Side-chain changes in a minibinder designed against a JAB domain

The target was a JAB domain-containing protein from Candidatus Lokiarchaeota.

Target sequence: MKYKMRFENDIIFFFDKILINELEKCIEKATPNEACGLIFGEIQEINNNGDFNYKYYSKDFQCIDSSNKSPVAFLLDNDDMLIKLSTTISKNNNLQLIAIFHSHPAGANPSGFDKKCMKSYHNCGIKKFKHLIWIIMDSRSKEINGFIYLNNKLLQIAINFVKD

Starting binder sequence: MKLTREEKRRNRRMLIGAAAMLIVLEQQKEEAKKNGDDKEAKKEIKESARFFLRELREIARENPRLRDSINKLMNRARKLIKELKQ

Predicted complex (target, then binder):
């Protein structure tokens, strides 16, 4: 019996064109390395008589400079990047970390190692940590997909583009 | 050299993922404090941070070149646990 990657139909992740352009600029800046970044936004829970749906609205993107060989130095240096990211959320109220972004040179799908990372972080923390989406963009075609680890399974989610 | 380009890429993703989880813990701590020191939320956050510390120790053991970076993340997680006990 063979399993295909399953879709989680209760989750939709929204991008506008401004954020997509920022992801693409992050890729250009990182070349020839893979781009990485953090996406902040809002999660709306919709309850239809016990049938829950989740809409993720991306609002802010922080590109992580790949020219630095030590990503922890970028995140935890003298400026304490974690505090800076937390301040971004406080400044905008209701913004939280909703996704981790990275690019691949051939295909917008998780590698075997990506799946291992996603599984490891699935087991961390309280239930709210399991809300994180993994956004992967093909650095060449700009195809973009989103993934979440739920119930020990890697699931793909819908990506919608806001027209305006 | 022992580390390939792919291994360096994997290490970077691992550290960024770990830092992202710490960011989430810090946000939840601040939210719990704002909402009248929600004791159940603080207890859950502390348990999550302790589990996170165990995961970080495994990553450091398996990836000696990341040990200094992981130690910084672990120190931050320990600080978070200490702040939640108050």
């Amino acid at each position: 019996m063979k399993y295909k990657m399953r879709f989680e139909n209760d989750i939709i992740f929204f991008f506008d064109k401004i954020l997509i352009n920022e992801l693409e600029k992050c890729i250009e800046k990182a070349t020839p390395n893979e781009a990485c970044g953090l996406i902040f936004g809002e999660i709306q829970e919709i309850n239809n008589n016990g049938d829950f749906n989740y809409k993720y609205y991306s609002k802010d993107f922080q590109c992580i400079d790949s020219s630095n060989k030590s990503p922890v130095a970028f995140l935890l240096d003298n400026d304490d990047m974690l505090i800076k990211l937390s301040t971004t959320i406080s400044k905008n109220n209701n913004l939280q970390l909703i996704a981790i972004f990275h690019s691949h040179p051939a295909g917008a799908n998780p590698s075997g190692f990506d799946k291992k990372c996603m599984k490891s972080y699935h087991n961390c923390g309280i239930k709210k940590f399991k809300h994180l989406i993994w956004i992967i963009m093909d650095s060449r075609s700009k195809e973009i997909n989103g993934f979440i680890y739920l119930n020990n399974k890697l699931l793909q989610i819908a990506i919608n583009f806001v027209k305006d | 050299m022992k580390l390939t380009r792919e291994e360096k890429r994997r290490n970077r993703r691992m550290l960024i993922g770990a830092a992202a989880m710490l960011i989430v813990l810090e946000q939840q701590k601040e939210e719990a404090k704002k909402n009248g020191d929600d004791k159940e939320a603080k207890k859950e956050i502390k348990e999550s941070a302790r589990f996170f510390l165990r995961e970080l120790r495994e990553i450091a053991r398996e990836n000696p070149r990341l040990r200094d970076s992981i130690n910084k993340l672990m120190n931050r997680a320990r600080k978070l646990i200490k702040e939640l006990k108050q």

All structures and outcomes here were computed, and none was checked by experiment.

The first mutant, A18V in the binder's first helix, gave a large predicted loss. The backbone of A18 had hydrogen-bonded to target Y121, whereas valine only grazed that residue. The binder shifted and its R9 lost a salt bridge to target E34, suggesting too little room for a branched side chain.

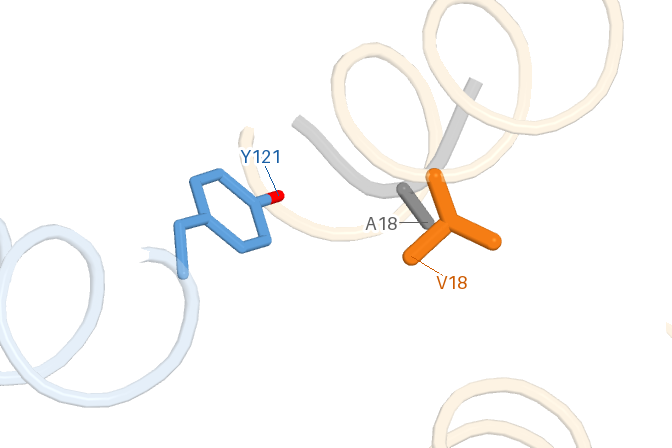
A18V beside target Y121, with the old side chain gray, the new one orange and target residues blue, as in all close-ups. These views use one predicted model apiece and draw its polar contacts as dashes; a bond that most other predictions lack is treated as absent in the text.

K72A, in the third helix, scored far below the parent sequence, which was still the starting design. Lysine had rested against target V72, while alanine merely brushed target L76, and the binder's R9 salt bridge disappeared. Lysine's long carbon stem probably supplied useful nonpolar contact.

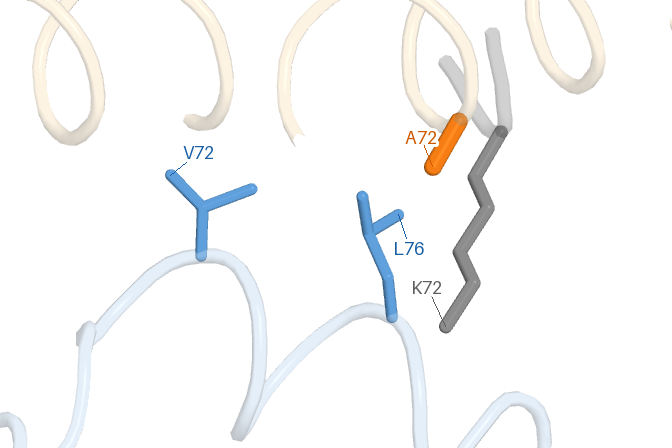
K72A with target V72 and L76.

R12K with R13Y underperformed in silico. R12 had hydrogen-bonded to the backbone of target D65, but lysine lay against target V72 instead. Y13 exchanged arginine's salt bridges to target E34 and D114 for contacts including target C36, I100 and W134, and the binder moved. The lost charge pairing may have mattered, though neither change was tested alone.

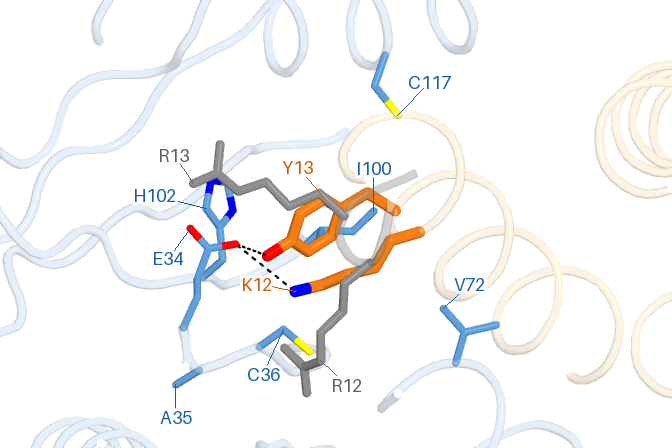
R13Y and R12K with target E34, C36, V72, I100 and H102.

R12F with I16V outperformed the parent sequence in silico. F12 gave up the hydrogen bond to target D65 but kept target S66 and P71 and added C36 and I64, a largely nonpolar patch suited to an aromatic ring. V16 retained isoleucine's contacts with target C36, I64 and P71. This double mutant became the parent sequence.

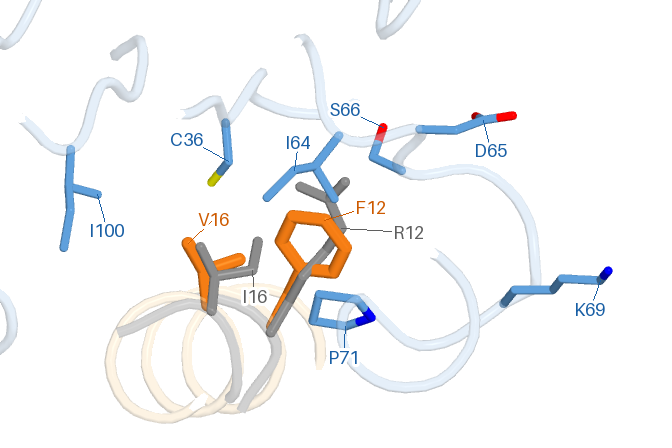
R12F and I16V with target C36, I64, D65, S66 and P71.

L25V, in the first helix, was predicted to be harmful. Leucine had leaned on target I126, which the shorter valine hardly reached, so side-chain length appeared to matter here.

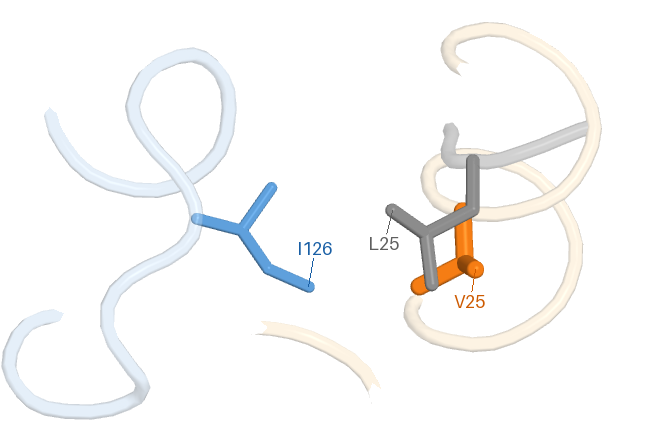
L25V with target I126.

Combining M14E with S48K produced a large predicted loss. M14 had covered target F113 and made a backbone hydrogen bond to target Y121; glutamate lost the bond and most of the contact. In the second helix, K48 met target I126 as serine had. A charge probably suited the aromatic surface poorly, but the two effects could not be separated.

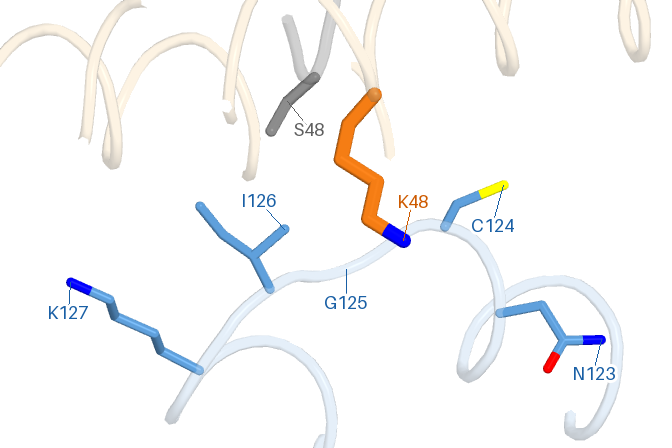
S48K with target C124, G125, I126 and K127.

G17I with E55Q scored below the parent sequence. Isoleucine pressed against target I100 and Y121, which glycine had only skimmed, and Q55 formed a new hydrogen bond to target S120. However, the binder shifted and its M14 and A20 lost interactions with target Y121 and I100, respectively. Added bulk at position 17 may have displaced the helix.

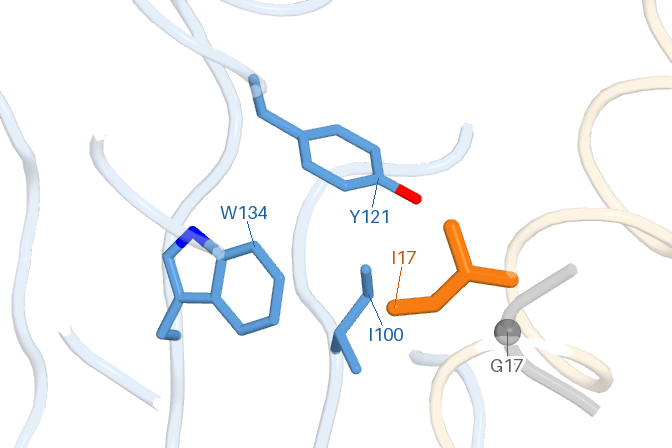
G17I with target I100, Y121 and W134, the old binder overlaid on the new pose.

L15Y was predicted to be very harmful. Leucine had sat against target P71 and V72, while tyrosine found no stable partner, and the binder's F12 and V16 also lost target P71. The ring seemed to fit this small nonpolar patch badly.

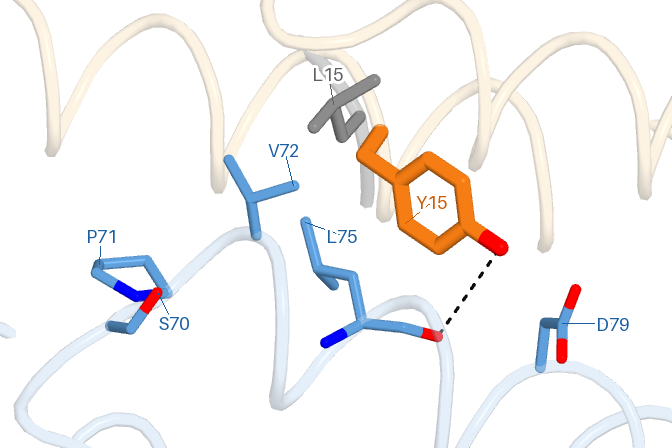
L15Y with target S70, P71, V72 and L75.

L15N likewise scored far below the parent sequence. Asparagine kept target V72 but lost P71, and the binder's M14 parted from target F113. Together, the two substitutions suggested that position 15 needed both leucine's shape and its nonpolar character.

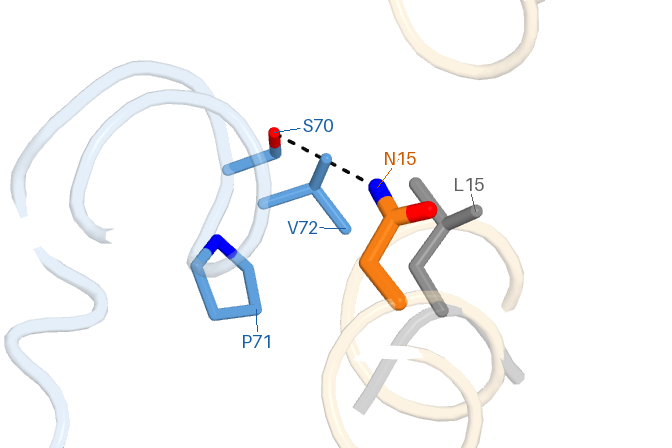
L15N with target S70, P71 and V72.

A20V brought a large predicted loss. Alanine had nestled against target I100 and F129, but with valine the binder could not be placed reliably. Crowding was a plausible cause, although no dependable contacts were available to confirm it.

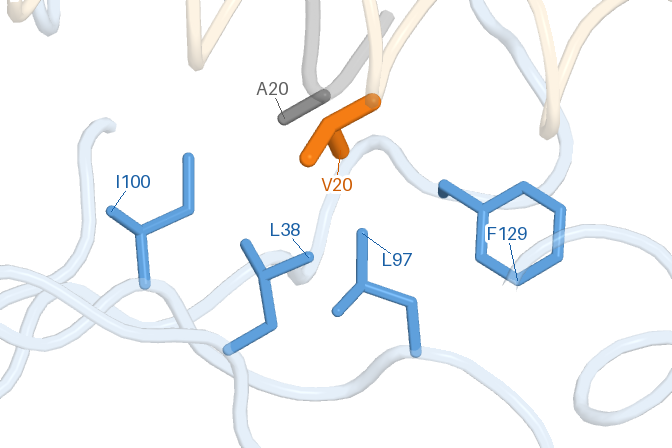
A20V with target L38, L97, I100 and F129.

R13A with M21L underperformed badly in silico. A13 still touched target H102 but lost the salt bridges to target E34 and D114 and a hydrogen bond to target H104. L21 kept target Y121 and F129 while losing C124 and I126, and the binder settled differently. Either change could have contributed.

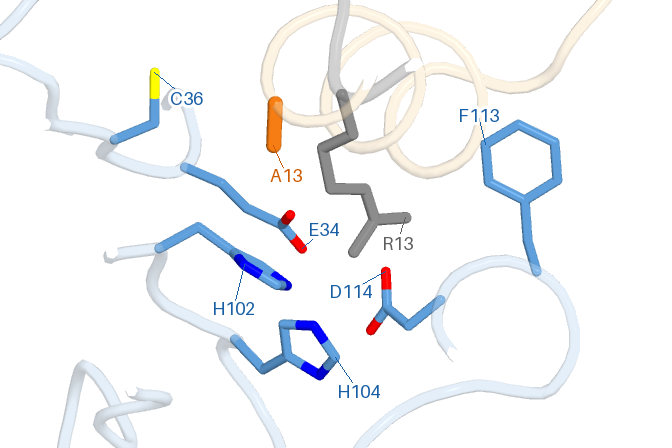
R13A with target E34, H102, H104 and D114.

Pairing R13Y with E44D led to a predicted loss. Tyrosine hydrogen-bonded to target E34 and touched target C36 and H102, but could not reproduce arginine's salt bridges. In the second helix, the shorter D44 lost glutamate's salt bridge to target K127. Every mutant lacking R13 had fared worse, hinting that its charge mattered, although each carried another change.

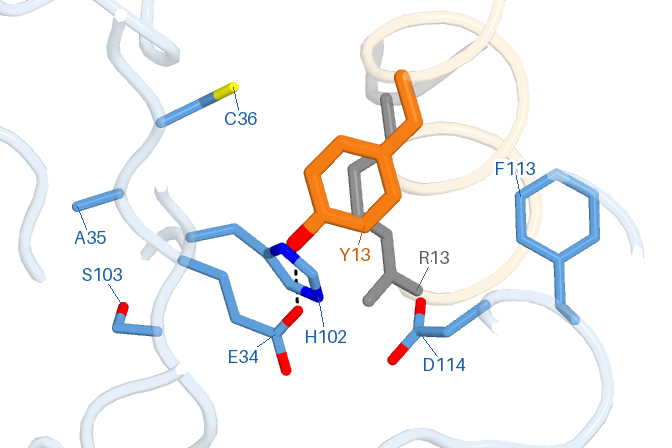
R13Y with target E34, C36, H102 and D114.

R10M scored below the parent sequence. Both side chains lay against target F113, so the local contacts did not explain the result. Farther away, the binder's Q28 and E44 lost target K128 and K127, respectively.

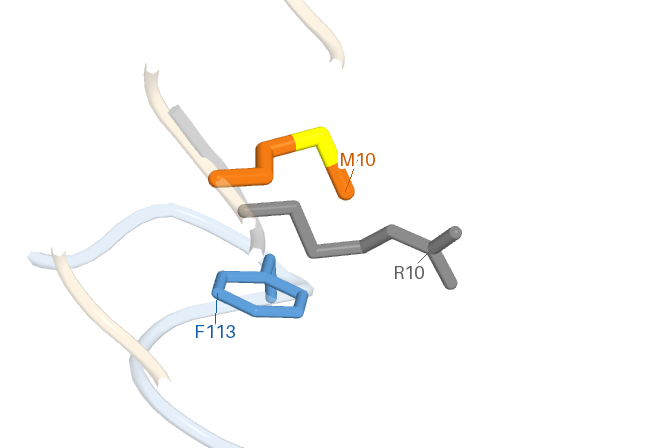
R10M with target F113.

M21I was predicted to be harmless, scoring about level with the parent sequence. Isoleucine preserved methionine's contacts with target Y121, C124, I126 and F129, suggesting that this hydrophobic site accepted more than one shape. The change was not carried forward.

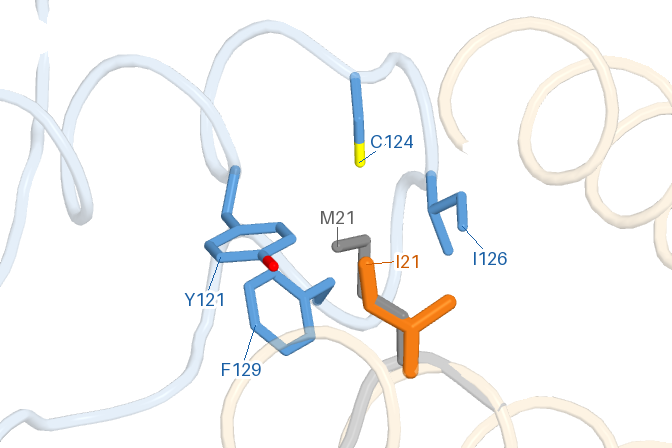
M21I with target Y121, C124, I126 and F129.

L22I with F51I underperformed in silico. I22 touched target L76 as leucine had, while position 51, in the second helix, moved from target G125 to C124. The binder's A20 and M21 both lost target F129. Isoleucine branches close to the backbone and may have disturbed the fit at either position.

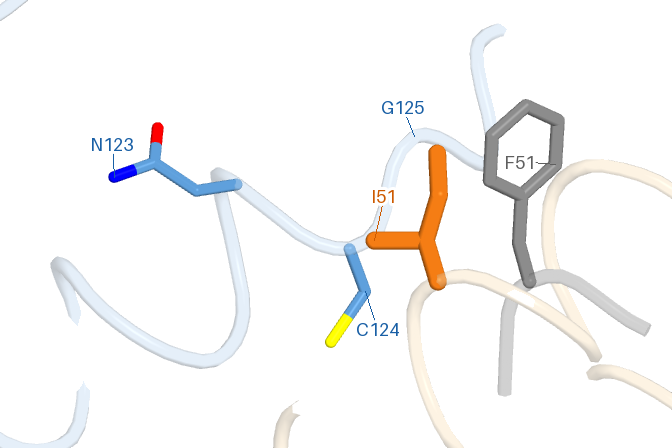
F51I with target N123, C124 and G125.

The reversion F12R was predicted to be harmful. Arginine hydrogen-bonded to target S66 and the backbone of target D65, but lost the ring's contact with target I64. Because V16 stayed in place, this mutant isolated a benefit from F12, and suggested that nonpolar coverage was worth more here than hydrogen bonds.

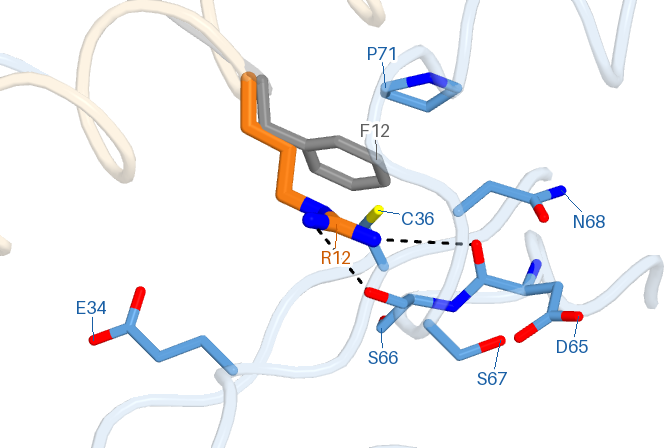
F12R with target C36, D65, S66 and P71.

R5K with F52L gave a predicted loss. R5 had hydrogen-bonded to the backbone of target P32, which the shorter lysine scarcely reached. Neither residue at position 52 held a lasting target contact, so any effect there was probably indirect, perhaps through the binder's own fold.

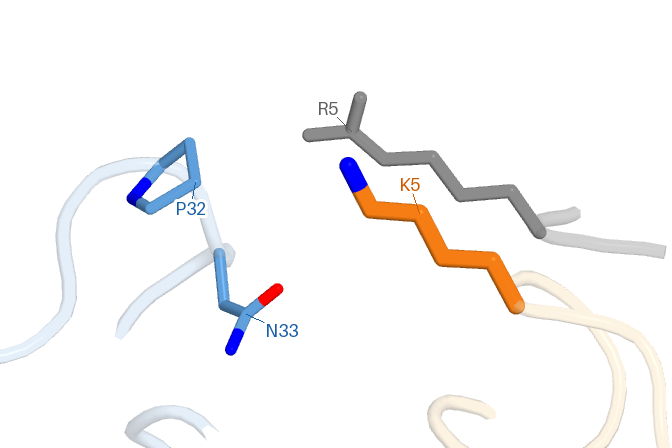
R5K with target P32 and N33.

F51L delivered a predicted gain. Leucine rested on target G125 just as phenylalanine had, so that contact alone did not explain it. Elsewhere, the binder's R13 gained a hydrogen bond to target H102, L22 moved from target L76 to L82, and Q27 reached target S86, while L25 lost target I126. The smaller side chain may have let the helices settle differently. This change was kept.

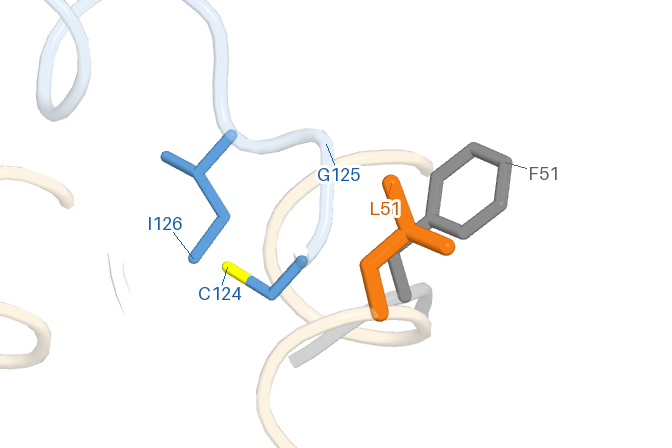
F51L with target C124, G125 and I126.

The best design combined R12F, I16V and F51L. It scored far above the starting binder, and its interface was predicted with confidence.

Final binder sequence: MKLTREEKRRNFRMLVGAAAMLIVLEQQKEEAKKNGDDKEAKKEIKESARLFLRELREIARENPRLRDSINKLMNRARKLIKELKQ

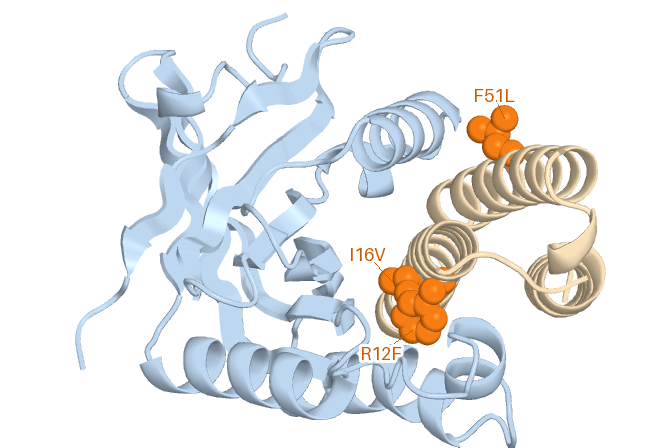
The final complex, with the target pale blue, the binder pale orange and side chains that differ from the start shown as orange spheres.

Overall, the predictions favored an interface carried by the binder's first helix, with nonpolar side chains sized to each site. They preferred phenylalanine to arginine at position 12, near target C36 and P71, with valine accepted beside it at 16. Leucine suited position 15, against target P71 and V72, and methionine or isoleucine suited 21, among target Y121, C124, I126 and F129. Alanine was favored over valine at 18 and 20, and leucine over valine at 25. Outside this helix, the predictions favored leucine at 51, against target G125, and lysine at 72, against target V72.

Arginine remained the preferred residue at 10, over target F113. Less certainly, since the evidence came from paired changes, the predictions favored R13 for the acidic target residues E34 and D114, M14 beside target F113, and glycine at 17. The changes they argued against were added bulk where the helix lay close to the target, polar or oversized groups on small nonpolar patches, and shortening of side chains that needed their reach.